# Fitting a minibinder to a Thermodesulfobacteriota methylase

How can a small protein cover a surface where greasy side chains and exposed backbone lie among charges of both signs? That is the problem this site poses to a 77-residue minibinder. The target is a Thermodesulfobacteriota methylase involved in ubiquinone/menaquinone biosynthesis, or possibly one domain of it. Every structure and outcome here comes from computation, with nothing measured in an assay.

Target: MYKISPYQNYAKQYDQWFDENRQVYEAELRAVRSFIPERLCGLEIGAGTGRFAAPLGIQIGIEPVESMRKIARQRGVDVLGGQAECLPFKDSSFELVLMVTVICFVNDIYKTFTESYRVLSDGGTIVIGMIDSGSPLGQTYLKHKQNSLFYKQATFYSVDQILEIMREAGFTDFSFRQTIFNDISGITDSEIVSTGYEKGLFAVIHGKKN

Starting binder: MREYETEDRILELFRDEDGDYVVLVYSKKTGRLVAVAILSPNGKIVAIFYLSKNSRRRFVGKFDSVEEFWEDVKKRL

Each step makes one or more swaps in the best design so far, and only improvements are carried forward. Residues belong to the binder unless marked as the target's.

## Step 1: L24N/V36W/I38Q

The strand residues Leu24, Val36 and Ile38 rest on target Phe89, Ile60 and Leu80, respectively. Would L24N/V36W/I38Q make a poorer binder?

Prediction: Yes, a much poorer one. Asn24 hydrogen-bonds to the backbone of target Pro88 and Trp36 covers more surface, but Gln38 leaves target Leu80. Placing polar amides on a greasy patch probably outweighs the added contacts.

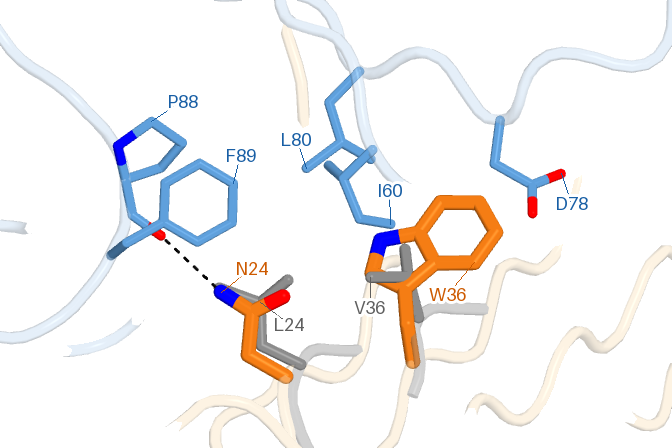
V36W and L24N beside target Ile60, Leu80 and Phe89, with old side chains gray, new ones orange and target residues blue. In every panel, a dashed line is a polar contact in that particular model; a bond that most other predictions lack is treated as absent in the text.

## Step 2: E17H/R32E

Both positions lie in loops: Glu17 grazes target Gly82 and Gln83, and Arg32 forms a salt bridge with target Glu95. What does E17H/R32E do to binding strength?

Prediction: It decreases. His17 settles against target Gly81 and Gly82, while Glu32 puts one acid beside another, the likelier cause of the loss.

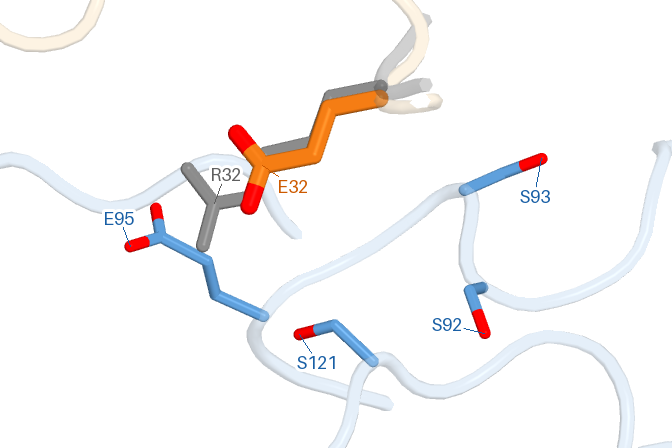
R32E near target Glu95 and Ser121.

## Step 3: R32S/R56H

Arg32 pairs with target Glu95, while the strand residue Arg56 pairs with target Asp78 and leans on target Gln59. How does R32S/R56H compare in affinity with the best design so far?

Prediction: It falls short. Ser32 only brushes the target, and His56 hydrogen-bonds to target Gln59. Losing the salt bridges may explain the decline.

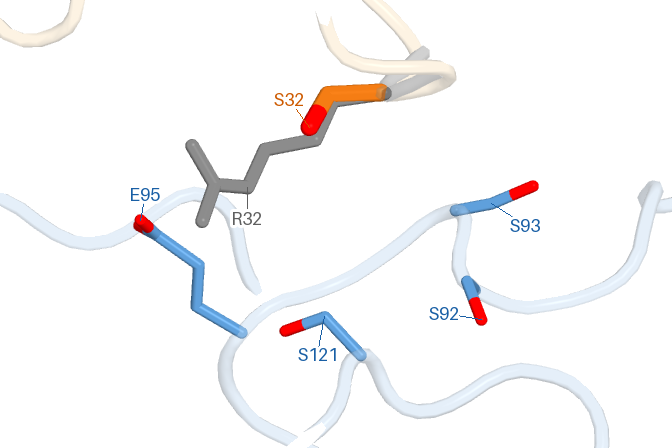
R32S with target Ser92, Ser93 and Glu95.

## Step 4: L33K/I38R

The loop residue Leu33 nestles against target Phe89 and Phe94 and shares a backbone hydrogen bond with target Ser93. Ile38 covers target Leu80. Good or bad for binding: L33K/I38R?

Prediction: Very bad. The binder can no longer be placed reliably, so its new contacts are unknown. Burying charges against hydrophobic side chains is plausibly too costly.

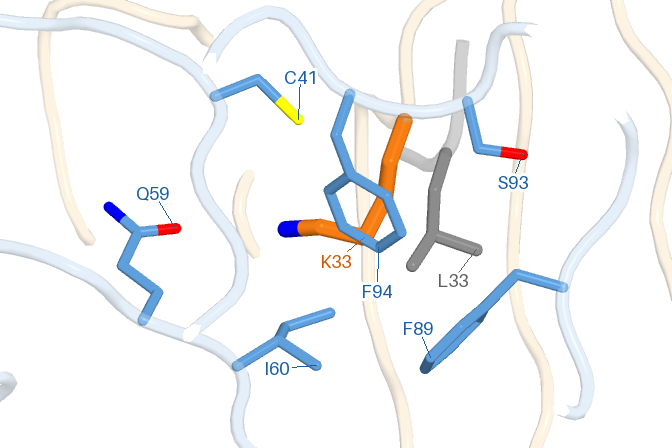
L33K with target Phe89, Ser93 and Phe94.

## Step 5: L33M/I38M/R58Y

Leu33 and Ile38 cover that same hydrophobic patch, and Arg58, on the last strand, pairs with target Asp78. Suppose L33M/I38M/R58Y were present. Would the binder be poorer?

Prediction: Yes, poorer. Both methionines retain the old contacts, while Tyr58 makes no lasting one. Their extra flexibility or the lost ion pair could be responsible.

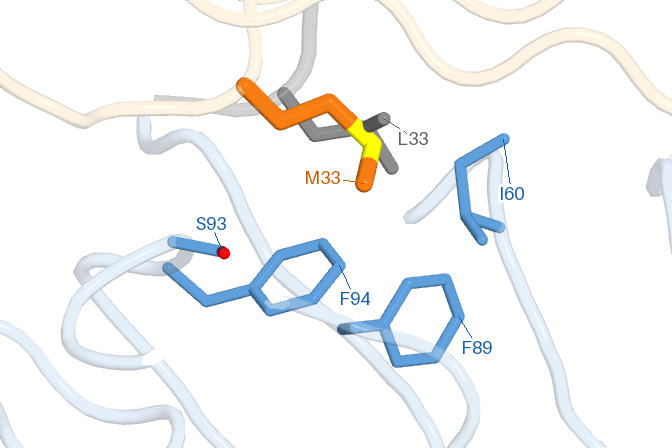
L33M beside target Phe89, Ser93 and Phe94.

## Step 6: G19D/I48N

Gly19 and Ile48 sit on strands, neither in steady touch with the target. How does G19D/I48N affect binding strength?

Prediction: It increases, and both swaps stay. Asp19 remains off the interface, Asn48 just reaches target Asp78, and Leu33 picks up target Ile60. An amide may suit the acidic neighbor better, though such small changes explain little.

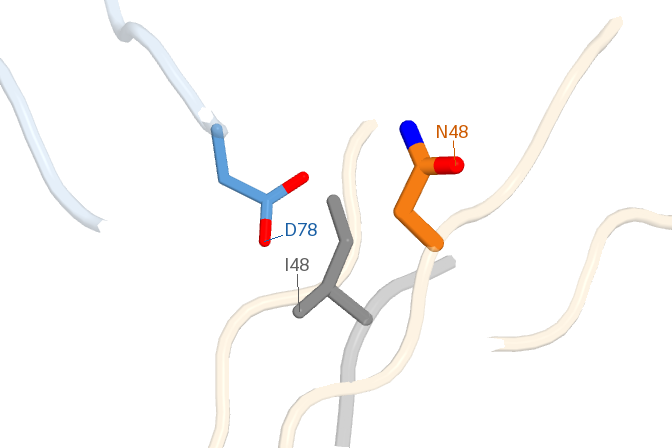
I48N near target Asp78.

## Step 7: V36W

Val36 touches target Ile60. How does the affinity of V36W alone compare with that of the best design so far?

Prediction: It comes out ahead and is kept. Trp36 spreads over target Gln59, Ile60 and Asp78, hydrogen-bonding to the last. Its broad ring and NH group seem suited to this partly polar surface, which suggests that its companions caused the loss in step 1.

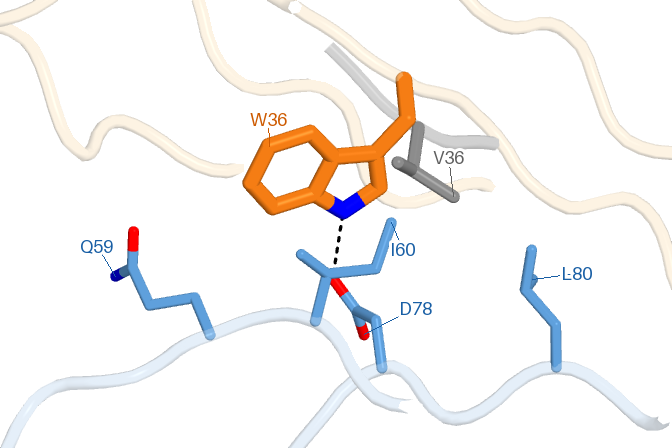
V36W with target Gln59, Ile60 and Asp78.

## Step 8: E17I

Glu17 now lies against target Gly82 and hydrogen-bonds to target Gln83. Is E17I good or bad for binding?

Prediction: Neither, so Glu17 stays. Ile17 meets target Pro64, Gly81 and Gly82, perhaps gaining enough packing to offset the lost hydrogen bond.

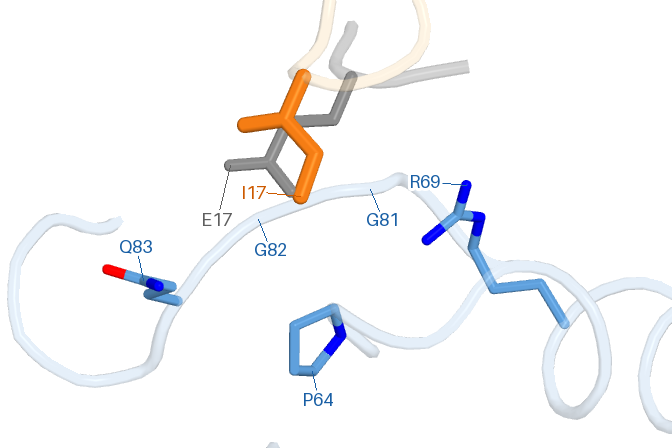
E17I among target Pro64, Gly81, Gly82 and Gln83.

## Step 9: D18Q/Y26D/N48R

The loop residue Asp18 pairs with target Arg69. Tyr26, on a strand, lies along target Lys90 and hydrogen-bonds to its backbone, while Asn48 now hydrogen-bonds to target Asp78. Would D18Q/Y26D/N48R weaken binding?

Prediction: Yes, greatly. Gln18 loses the salt bridge and Asp26 the backbone bond. Arg48 pairs with target Asp78, but Arg58 stops doing so. The missing tyrosine is a plausible culprit, although it is not tested alone.

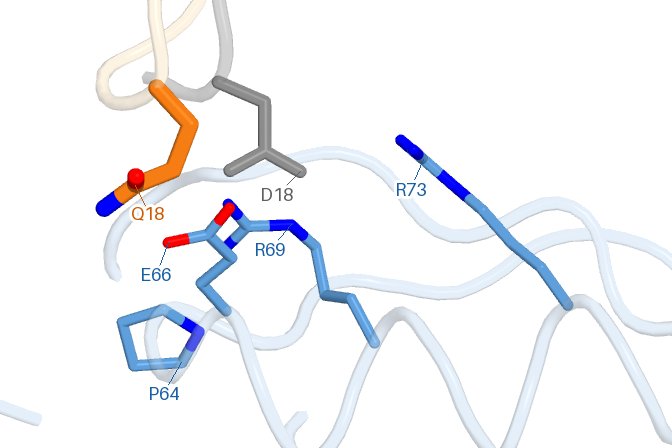
D18Q near target Glu66, Arg69 and Arg73.

## Step 10: E12R/R56K

Glu12, on a strand, forms a salt bridge with target Lys90, and Arg56 hydrogen-bonds to target Gln59. What is the impact of E12R/R56K on binding strength?

Prediction: It is essentially unaffected, and neither swap is kept. Both side chains still touch their partners, but the bonds are gone and Arg12 faces a like charge. Water may screen these interactions.

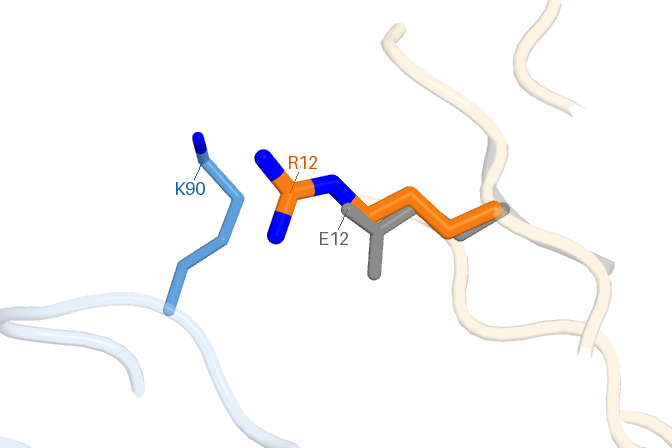
E12R beside target Lys90.

## Step 11: R32E/L33F/R56K

Arg32 pairs with target Glu95, Leu33 holds target Ser93 and Phe94, and Arg56 bonds to target Gln59. How does R32E/L33F/R56K compare in affinity?

Prediction: It falls far short, and no dependable bound arrangement emerges. Since R56K is tolerated in step 10, charge repulsion at position 32 and crowding at 33 are likelier causes.

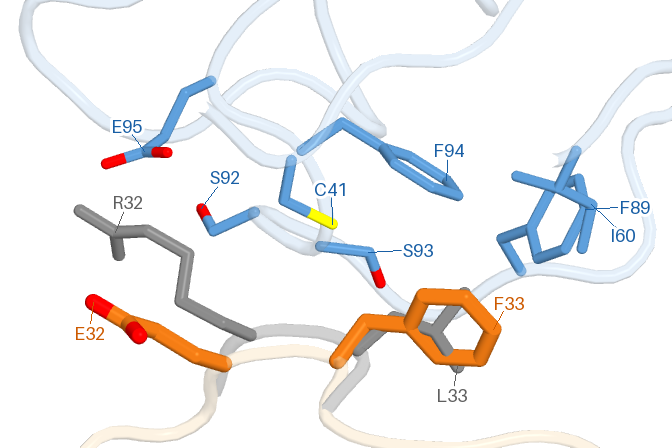
L33F and R32E with target Phe89, Phe94 and Glu95.

## Step 12: L24G

Leu24 presses against target Phe89. Good or bad for binding: L24G?

Prediction: Bad. Gly24 cannot reach the ring, and a new contact between Phe14 and target Leu80 does not compensate. Removing the side chain probably leaves a gap and may loosen the strand.

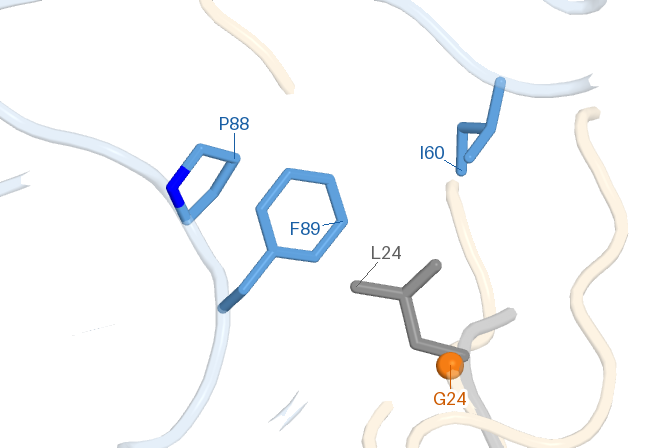
L24G near target Ile60, Pro88 and Phe89.

## Step 13: E12K/D16M/V22I

Along the strands, Glu12 pairs with target Lys90, Asp16 hydrogen-bonds to the backbone of target Gly81, and Val22 touches target Leu80. With E12K/D16M/V22I, would the binder be poorer?

Prediction: Yes. Ile22 retains its contact, Lys12 faces a like charge, Met16 loses the backbone bond, and Glu17 releases target Gly82 and Gln83. Because step 10 tolerates a positive charge at position 12, disruption around 16 seems the better explanation.

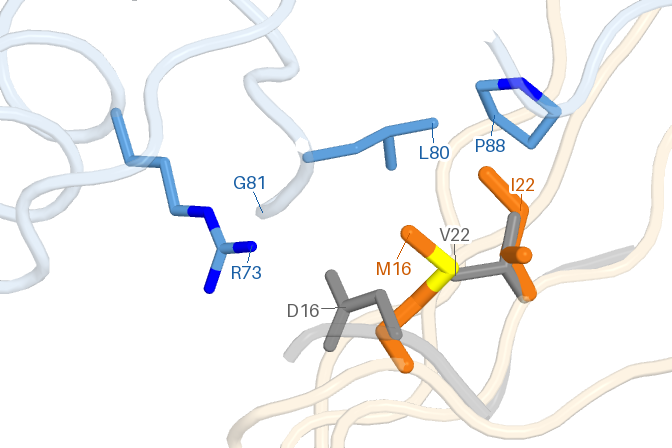
D16M and V22I beside target Leu80 and Gly81.

## Step 14: D18G/S52T/R58E

Asp18 and Arg58 form salt bridges with target Arg69 and Asp78, respectively, while the strand residue Ser52 has no regular partner. What does D18G/S52T/R58E do to binding strength?

Prediction: It increases, and all three swaps carry forward. Both bridges vanish and Thr52 stays off the target, but Glu17 gains a backbone-to-backbone hydrogen bond with target Gly81. Glycine may let the loop bend into a closer fit.

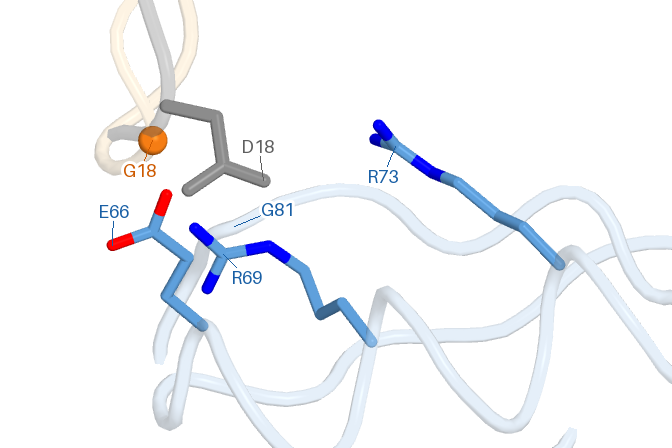
D18G near target Arg69 and Gly81.

## Step 15: V46I/T52E

Val46 and Thr52 share a strand, and neither holds on to the target. How does V46I/T52E compare in affinity with the best design so far?

Prediction: It matches closely and is set aside. Ile46 reaches target Arg73, Ala47 and Arg56 engage target Asp78, and Glu52 finds no partner. The extra contacts apparently add little.

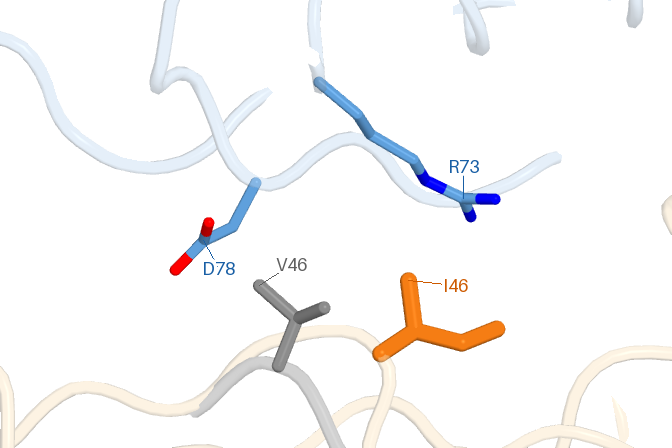
V46I with target Arg73 and Asp78.

## Step 16: A47G/F49L/E58R

The strand residues Ala47, Phe49 and Glu58 all lack persistent target contacts. Is A47G/F49L/E58R good or bad for binding?

Prediction: Neither, and the swaps are dropped. None of the replacements, even the restored arginine, engages the target steadily, which may be why little changes.

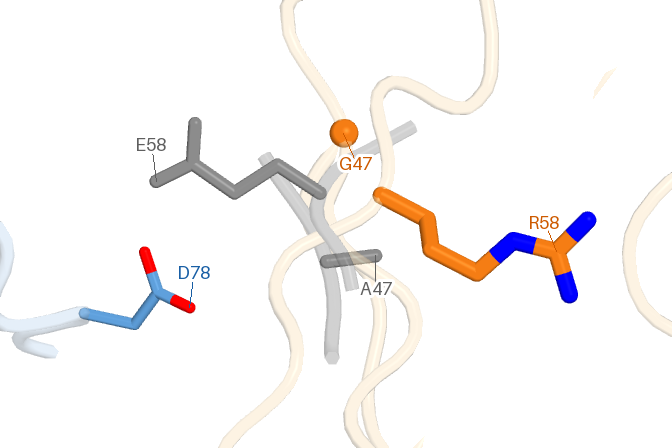
E58R and A47G near target Asp78.

## Step 17: P41K/I45A/E58R

Pro41, in a loop, and Ile45 and Glu58, on strands, have no stable target partners. Suppose P41K/I45A/E58R were present. Would the binder be poorer?

Prediction: No, better, and all three are adopted. Arg58 now pairs with target Asp78, Lys41 skims target Glu66, and Ala45 stays clear, while Glu3 loses its bridge to target Lys90. Better charge matching may help, but steps 14 and 16 caution against crediting Arg58 alone.

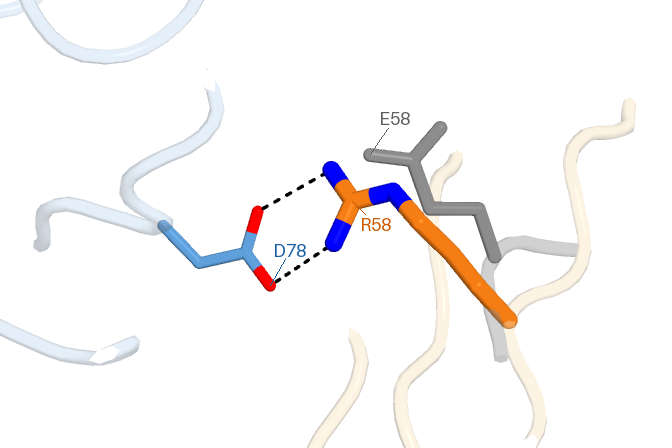
E58R beside target Asp78.

## Step 18: S55P

Ser55, on the last strand, makes no lasting target contact. What is the impact of S55P on binding strength?

Prediction: It is about unchanged, so Ser55 stays. Pro55 grazes target Gln59 and Tyr50 hydrogen-bonds to it, while Tyr26 leaves target Ser93. These shifts may cancel out.

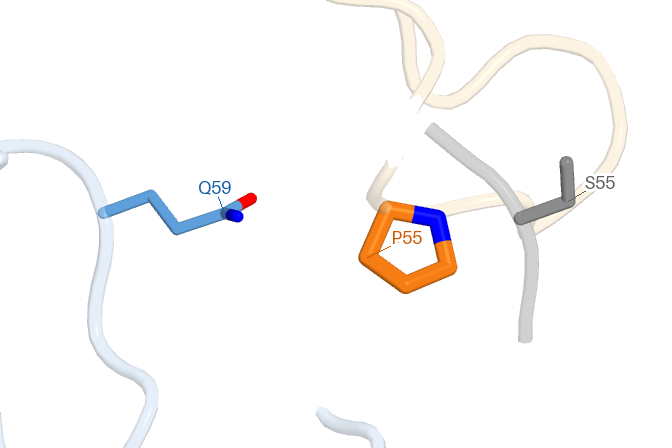
S55P near target Gln59.

## What does this target want from a binder?

The best design overall comes from step 17. It carries D18G/G19D/V36W/P41K/I45A/I48N/S52T and is predicted to bind far better than the start.

Final binder: MREYETEDRILELFRDEGDDYVVLVYSKKTGRLVAWAILSKNGKAVANFYLTKNSRRRFVGKFDSVEEFWEDVKKRL

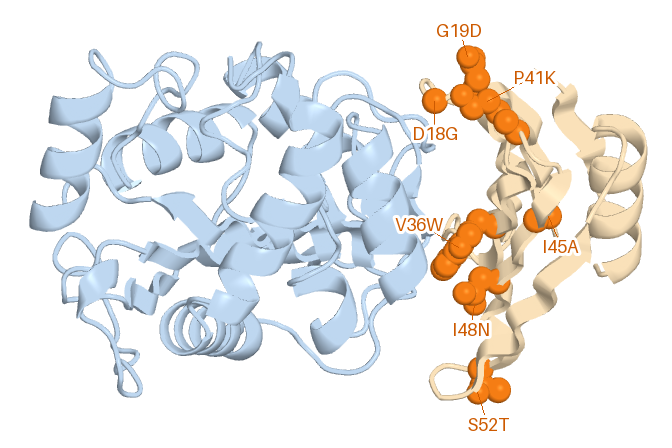
The final complex, with the target pale blue, the binder pale orange and side chains that differ from the start as orange spheres.

The predictions favor an aliphatic center: Leu24 on target Phe89, Leu33 on target Phe94, and Val22 and Ile38 on target Leu80. Beside it, they favor tryptophan at 36, spanning target Ile60 and Asp78. The evidence is cleanest for Leu24 and Trp36, where single swaps isolate the effect.

Around that center, the favored design hydrogen-bonds to the target's backbone through Asp16, Glu17, Tyr26 and Leu33, possibly helped by glycine at 18. It also keeps arginine at 32, near target Glu95, whereas the salt bridges from positions 12, 18 and 58 appear negotiable.

The predictions argue against polar or charged side chains in the center, a gap at 24, an acid at 32, and replacing Asp16, Tyr26 or Leu33, although most of these warnings rest on swaps made in combination.